A helical minibinder for an ACT domain-containing protein

The surface our binder covers is a stretch of beta strands on an ACT domain-containing protein from an Acidobacteriota bacterium. Aromatic and aliphatic side chains lie exposed there, interspersed with charged ones.

Here is the target: MAALDHRTELLPFAVSDEPGYSLTHWTQAHWSIRVWGSLGPFWADSFSLALSHARIGISRGFARQDGAGRWIADFLLSPAADAPDPSSLDFLSLASGAASAHDGGPIVLSHYALDGSPDVGPSLYLEVRGPDRLGFLGSLLRALARLELSPREMLITTREGEAFDRFYLKTLTGGVPSDDVRRALEERLDAAVRARRAGPPRPLADVAGPAA

And here is the starting binder, whose 68 residues lay two helices across that surface: KEESPMSLESLVKIMEEMFERALDLFEMMATLDHPRSKEDAIDYLREYLEWFREVLAQAVKEYKERRR

The predicted pose of the binder on its target:
């Protein structure tokens, strides 16, 4: 029998419906946070945007939703020098959508790839590369949320100063995104790549005249 | 407490916690459903361990500064 019960015992965390978090302070500049429980489908966009407004970046992270709709996430935080002390924040309030009224900024990407093949299961895979700066992840997640795409699994990394993020997307009901939704996503991502390749906006010699 | 000067005891505790967190991450990855997710998770584990390397380097630096 090749069934190995020890794999089942490799899940040491207690899975709970009740939302919670655990903040860890490792050194002066190194923080991490775990977040878990029955969180909303778009908790990560509100969470990420709120952190960026507090000048706290997410340099690396992993999150997934299990089959019972419960989340577990582990994020490595990068507070700016003038950010508030992370221990002063109510991370559950941030995850509940306290910053939901704030729009994400425009998205700029150096690259993206989408994969809807059976290899990713009943999901749409999205991989992006872009500038490693505050607001990038939250703006991307908010754009996905506006298309009603839930990243049921995400891996957030920073490689050589560039964000490299991977997402397994489903609809709010857990299905594969429609062709129309996928096309809308592609249009948004293509625009983000064009914005990156055009570089910083170049002031025209005369910017269409004075703004009224 | 987070602003306590780095002691040898604190440095040892950081290393113990780093090991525990790496094990937790590995165990979470074992529950992933798809082969592509597992490949991506292995890439992520490498990045996670590199971050802990940065943590350890900083902790050692703080420990040395305390001994001046």
């Amino acid at each position: 029998m090749a069934a190995l019960d020890h794999r089942t015992e490799l899940l040491p965390f207690a899975v709970s419906d009740e939302p919670g978090y655990s903040l860890t302070h490792w050194t002066q500049a190194h923080w991490s946070i775990r977040v878990w429980g029955s969180l909303g489908p778009f908790w990560a966009d509100s969470f990420s945007l709120a952190l960026s407004h507090a000048r706290i970046g997410i340099s690396r992270g992993f999150a997934r939703q299990d089959g019972a709709g419960r989340w577990i996430a582990d994020f490595l935080l990068s507070p700016a020098a003038d950010a508030p002390d992370p221990s002063s924040l109510d991370f559950l309030s941030l995850a509940s959508g306290a910053a939901s009224a704030h729009d994400g900024g425009p998205i700029v990407l150096s690259h993206y790839a989408l994969d809807g093949s059976p290899d990713v299961g009943p999901s749409l895979y999205l991989e992006v590369r872009g500038p490693d700066r505050l607001g990038f992840l939250g703006s991307l997640l908010r754009a996905l949320a506006r298309l009603e795409l839930s990243p049921r699994e995400m891996l957030i990394t920073t490689r050589e100063g560039e964000a490299f993020d991977r997402f397994y997307l489903k609809t709010l009901t857990g299905g594969v995104p429609s062709d129309d939704v996928r096309r809308a996503l592609e249009e948004r991502l293509d625009a983000a790549v064009r914005a990156r390749r055009a570089g910083p906006p170049r002031p025209l010699a005369d910017v269409a005249g004075p703004a009224a | 407490k987070e602003e306590s000067p780095m002691s040898l005891e604190s440095l040892v505790k950081i290393m113990e916690e780093m090991f525990e967190r790496a094990l937790d991450l590995f165990e979470m990855m074992a529950t992933l459903d798809h082969p592509r997710s597992k490949e991506d998770a292995i890439d992520y584990l490498r990045e996670y361990l590199e971050w802990f390397r940065e943590v350890l380097a900083q902790a050692v630096k703080e420990y040395k500064e305390r001994r001046r």

Every structure and effect we discuss is computed, by predicting the complex and assessing its interface, and none is measured. Each trial mutates the best design so far, the baseline. Residues belong to the binder unless I assign them to the target.

Trial 1 changes Arg21 to His, Met28 to Tyr and Glu50 to Asp, and we note that predicted binding goes up. In the first helix, Arg21 sits near the like charge of target Arg34. His21 hydrogen-bonds to that arginine, giving up a bond to target Thr24. Tyr28 keeps methionine's partners, target Phe13, Phe62 and Ile72, and position 50 makes no lasting contact. Relief of repulsion is a plausible explanation, though no mutation is tested alone. This becomes the baseline.

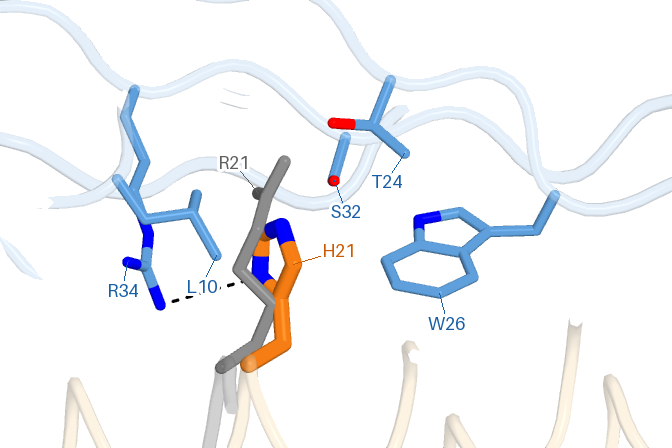
Arg21 to His, with the old side chain gray, the new one orange, and target residues including Thr24, Trp26 and Arg34 blue. Here and below, any dashes link polar atoms that lie close in one sampled model; a bond that most other predictions lack is treated as absent in the text.

Under trial 2, with Glu20 to Ala, Asp43 to Glu, Glu47 to Leu and Tyr48 to His, interaction is predicted to be favoured. In the second helix, the longer Glu43 keeps the salt bridges to target Arg159 and Arg166 and also reaches target Leu155. Leu47 gives up salt bridges but stays against target Thr157. His48 adds a hydrogen bond to target Asp74, whose backbone now also bonds to Tyr44. Position 20 has no steady partner. The gains may outweigh the lost bridges, and all four mutations carry forward.

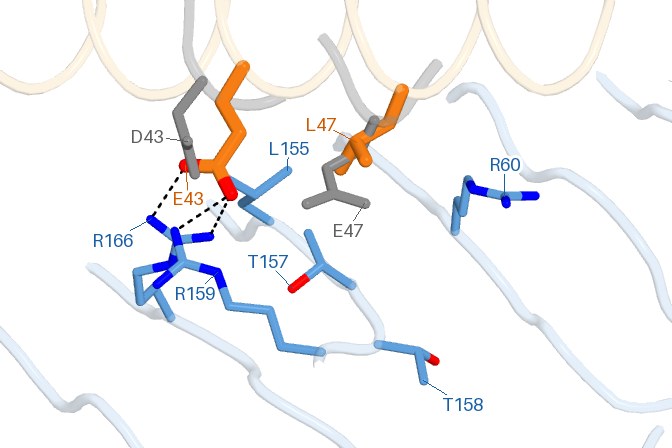
Asp43 to Glu and Glu47 to Leu, beside target Leu155, Thr157, Arg159 and Arg166.

What happens in trial 3, with Ile14 to Met, His34 to Asp, Val55 to Ala and Glu62 to Asp, is that modelled binding goes up. Met14 rests on target Trp26, which isoleucine only grazes, while Ala55 leaves that ring but keeps target His30. In the loop, Asp34 trades target Gly121 for a faint contact with target Arg152, and Asp62 retains a hydrogen bond to target Gln28. Flexible methionine may fit the tryptophan better, but we cannot separate its share. These mutations join the baseline.

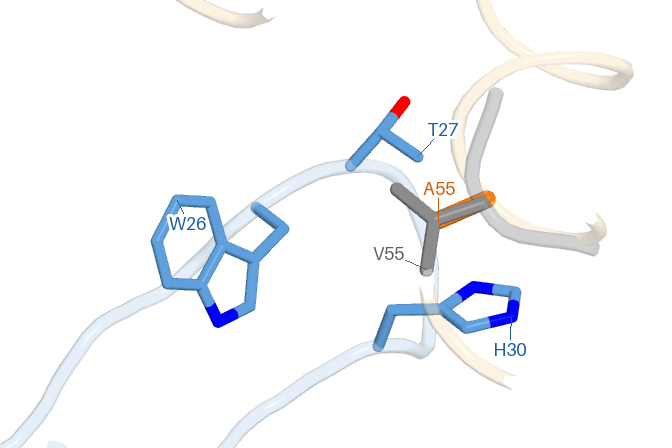
Val55 to Ala, near target Trp26, Thr27 and His30.

Trial 4 takes His21 to Tyr, Ala41 to Val, Tyr44 to Trp and Ala55 to Ser, and we note that predicted binding falls sharply. The variant has no reliable placement, so we reason from the baseline, which we keep. There, Ala41 and Tyr44 both meet target Phe62, and Tyr44 hydrogen-bonds to target Asp74. Larger side chains may crowd this spot, and replacing His21 may cost its bonds to target Arg34.

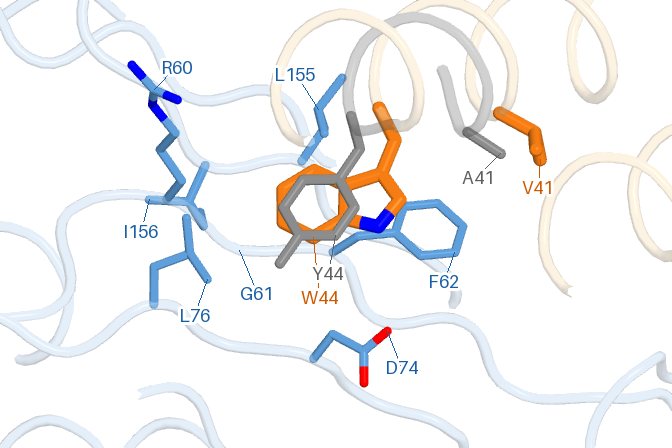
Tyr44 to Trp and Ala41 to Val, with target Arg60, Gly61, Phe62 and Asp74.

Under trial 5, with Arg36 to Lys, Trp51 to Ser, Phe52 to Met and Asp62 to Glu, interaction is expected to be strongly disfavoured. Trp51 spreads across target Trp26, His30, Trp31, Ser32, Arg60 and Leu76, whereas serine offers just a hydrogen bond to that arginine. Met52 and Glu62 hold no steady contact, and Lys36 loses the hydrogen bond to target Tyr168. Losing so much aromatic surface probably matters. The baseline stands.

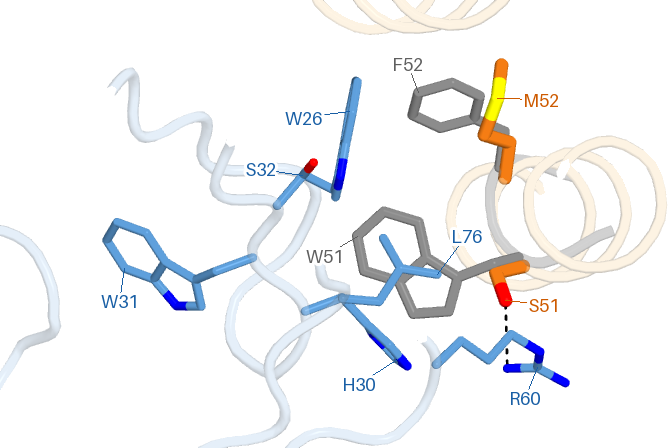
Trp51 to Ser and Phe52 to Met, among target Trp26, His30, Arg60 and Leu76.

What happens in trial 6, with Lys1 to Met, Ala55 to Val and Gln58 to Asp, is that computed binding roughly stays put. Met1 finds target Gln28, Ala29 and Trp31. Val55 touches target His30 as alanine does, and Asp58 hydrogen-bonds to it, but Asp62 loses its bond to target Gln28. Gains and losses may cancel, and the baseline is unchanged.

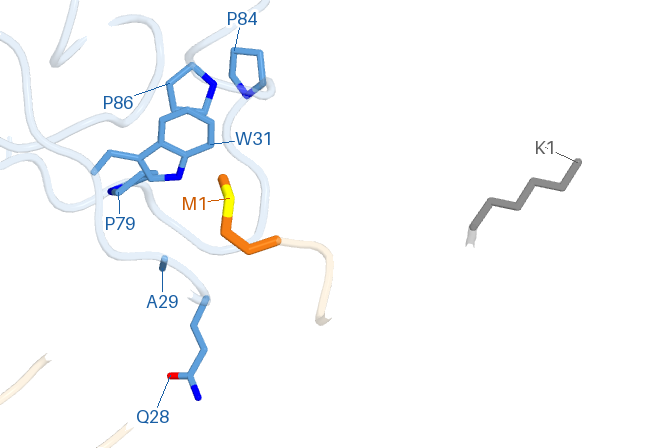
Lys1 to Met near target Gln28, Ala29 and Trp31, with the old binder laid onto the new pose.

For trial 7, Glu17 to Asn, Asp40 to Ala and His48 to Val, note that predicted binding drops steeply. No dependable complex emerges. In the baseline, which stays, Glu17 lies against target Trp26, Asp40 against target Phe62 and Leu155, and His48 bonds to target Asp74. Every replacement is smaller, and valine's side chain cannot hydrogen-bond, so both packing and polar pairing may suffer.

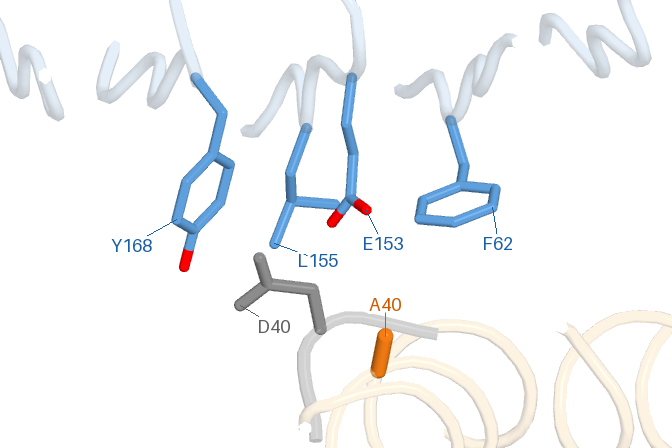
Asp40 to Ala near target Phe62, Glu153 and Leu155, with the variant laid onto the baseline's pose.

Under trial 8, with Tyr28 to Glu, Arg36 to Tyr, Ala55 to Leu and Gln58 to Phe, the modelled interaction is heavily disfavoured. The binder's position is uncertain, but glutamate would bring a charge to the greasy target pair Phe13 and Ile72. Arginine's hydrogen bond to target Tyr168 is also at risk, and positions 55 and 58 must house more bulk. Nothing carries forward.

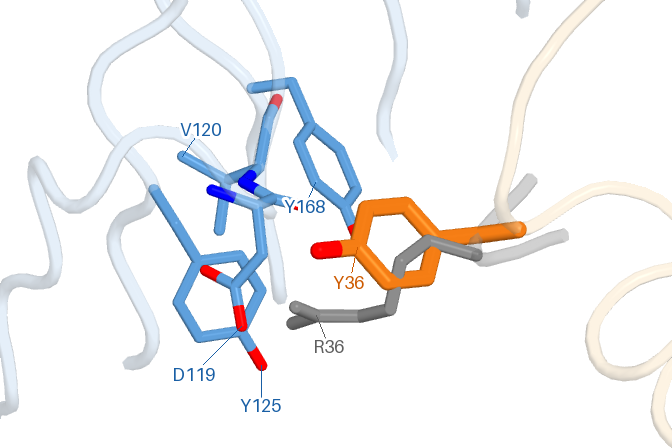
Arg36 to Tyr near target Val120 and Tyr168, with the variant laid onto the baseline's pose.

What happens in trial 9, with His21 to Asn, Asp24 to Ile, Ser37 to His and Asp40 to Ile, is that predicted binding goes far down. Without a trustworthy structure, we look at what is removed. His21 and Asp24 hold target Arg34 through hydrogen bonds and a salt bridge, and Ser37 bonds to target Arg64 and Glu153. Isoleucine cannot form that bridge, so disrupted polar pairing is a reasonable guess. We keep the baseline.

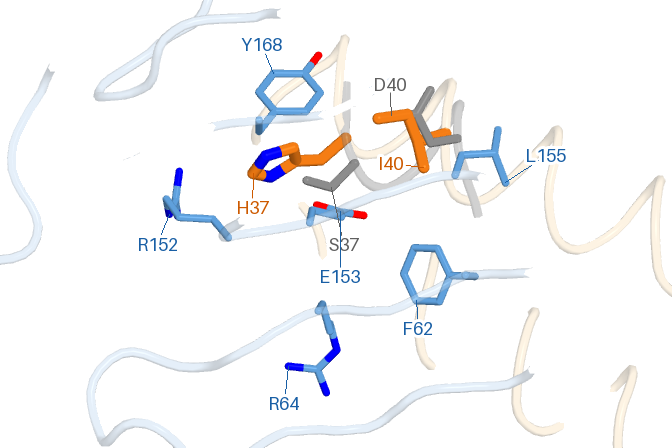
Asp40 to Ile and Ser37 to His, beside target Phe62, Arg64, Glu153 and Leu155.

Trial 10 changes Leu32 to Ala, Arg36 to Asp, Asp40 to Asn and Tyr44 to Met, and we note a large fall in computed binding. The binder sits differently. Ala32 lets go of target Arg64, and Met44 still touches target Asp74 but lacks tyrosine's hydrogen bonds. Asp36 gains a salt bridge to target Arg166, and Asn40 bonds to target Arg60 and Gly61, apparently without making up the loss. The baseline holds.

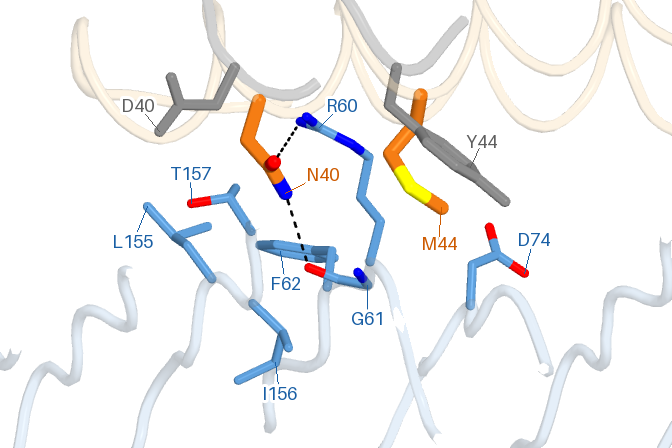
Tyr44 to Met and Asp40 to Asn near target Arg60, Gly61 and Asp74, with the old binder laid onto the new pose.

Under trial 11, with Ala20 to Leu, Leu25 to Ala, Tyr28 to Phe and Glu54 to Leu, interaction is predicted to be strongly disfavoured. The binder shifts, positions 25 and 28 both leave target Phe13, and neither new leucine finds a steady partner. Hydrogen bonds to target Arg34 and Arg64 also go. Leu25 and Tyr28 may together seat the first helix, and they remain in the baseline.

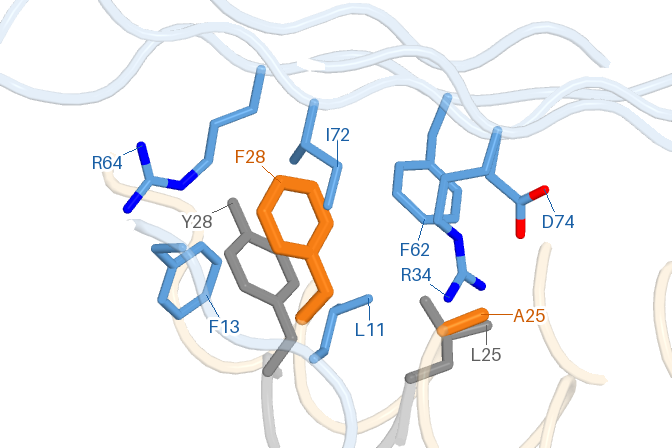
Tyr28 to Phe and Leu25 to Ala, with target Phe13, Phe62 and Ile72.

What happens in trial 12, with Glu16 to Arg, Tyr28 to Thr, Phe52 to Leu and Glu54 to Leu, is that expected binding plunges. The variant cannot be placed with confidence and is set aside. Glu16 and Glu54 have little or no contact to lose, so suspicion falls on the missing rings: Tyr28 against target Phe13 and Ile72, and Phe52 against target Trp26.

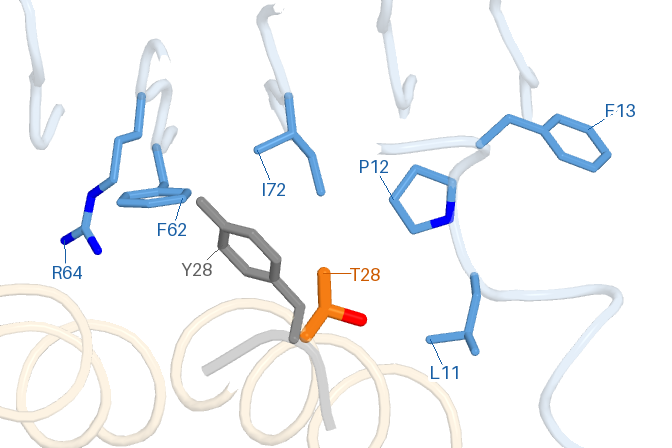
Tyr28 to Thr, near target Leu11, Phe13 and Ile72.

For trial 13, Asp40 to Ile, Glu43 to Gln, Phe52 to Tyr and Glu54 to Thr, note that predicted binding is much weaker. The arrangement is unresolved. Neutral glutamine cannot reproduce the salt bridges to target Arg159 and Arg166, which may contribute. Replacing Asp40 removes a like charge near target Glu153, but any benefit is hidden in this combination. The baseline stays.

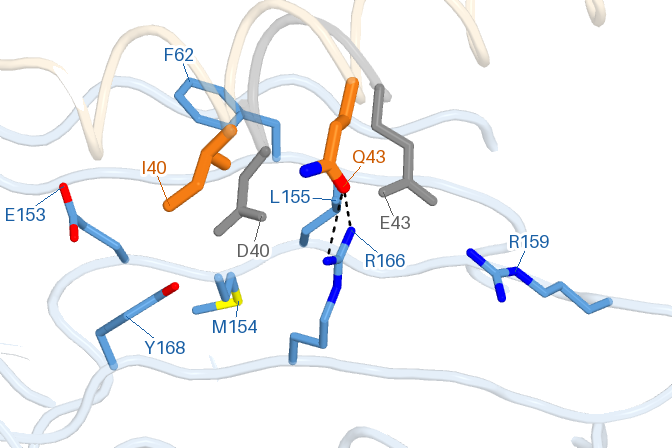
Asp40 to Ile and Glu43 to Gln, beside target Glu153, Leu155, Arg159 and Arg166.

Under trial 14, with Glu17 to His, Leu25 to Tyr, Glu43 to Gln and His48 to Tyr, the computed interaction is greatly disfavoured. We get no reliable view of the new contacts. The charge at position 43 disappears again, and the tyrosines may fit less well beside target Phe13 and Asp74. None of these mutations is kept.

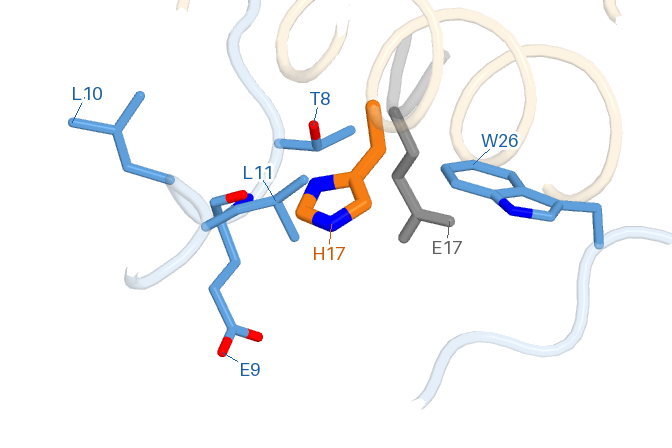
Glu17 to His near target Leu10 and Trp26, with the variant laid onto the baseline's pose.

What happens in trial 15, with Glu17 to Gln, Leu25 to Asp and Phe52 to Leu, is that predicted binding goes down sharply. No convincing placement appears. Aspartate would press a charge against target Phe13, while the other mutations alter side chains lying on target Trp26. Either could hurt, and the baseline stands.

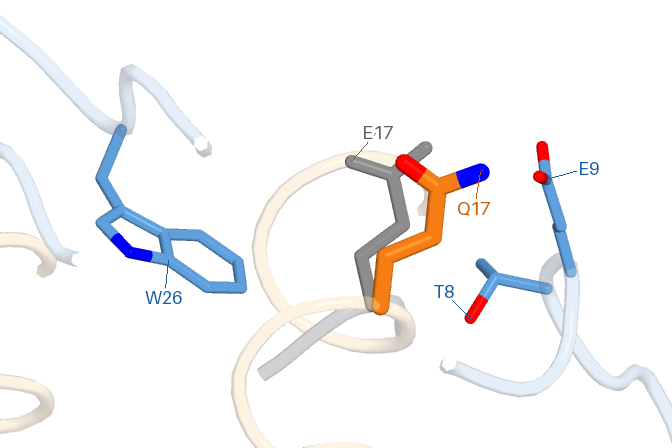
Glu17 to Gln near target Thr8, Glu9 and Trp26, with the variant laid onto the baseline's pose.

The best design overall therefore comes from trial 3. It carries every mutation from the first three trials and is predicted to bind far better than the start.

Its sequence is: KEESPMSLESLVKMMEEMFAHALDLFEYMATLDDPRSKEDAIEYLRLHLDWFREALAQAVKDYKERRR

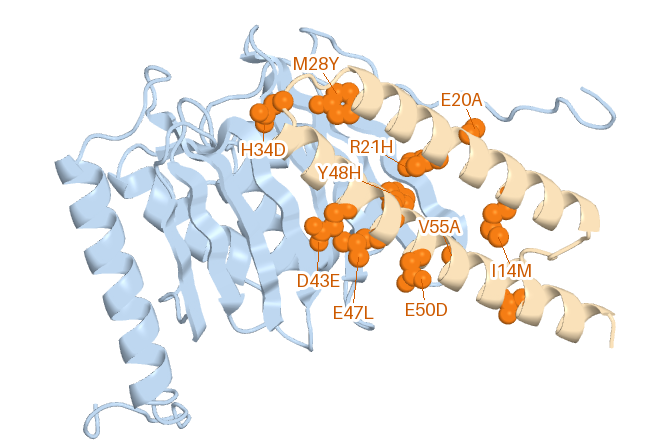
The whole final complex, with the target pale blue, the binder pale orange, and side chains that differ from the start as orange spheres.

So what does this target want? Because the mutations come in groups, each preference is an inference. The predictions favour broad nonpolar cover: Met14, Trp51 and Phe52 around target Trp26, and Leu25 and Tyr28 on target Phe13. They favour rings that also hydrogen-bond, with Tyr44 and His48 at target Asp74 and His21 at target Arg34. Acids suit the target's arginines, with Asp24 facing target Arg34 and Glu43 reaching target Arg159 and Arg166. Asp40 is worth keeping too, since every variant replacing it fares far worse.

The predictions argue against shrinking the aromatic side chains at positions 28, 44, 51 and 52, adding bulk at 41 and 44, neutralising the paired acids, or placing negative charge against target Phe13.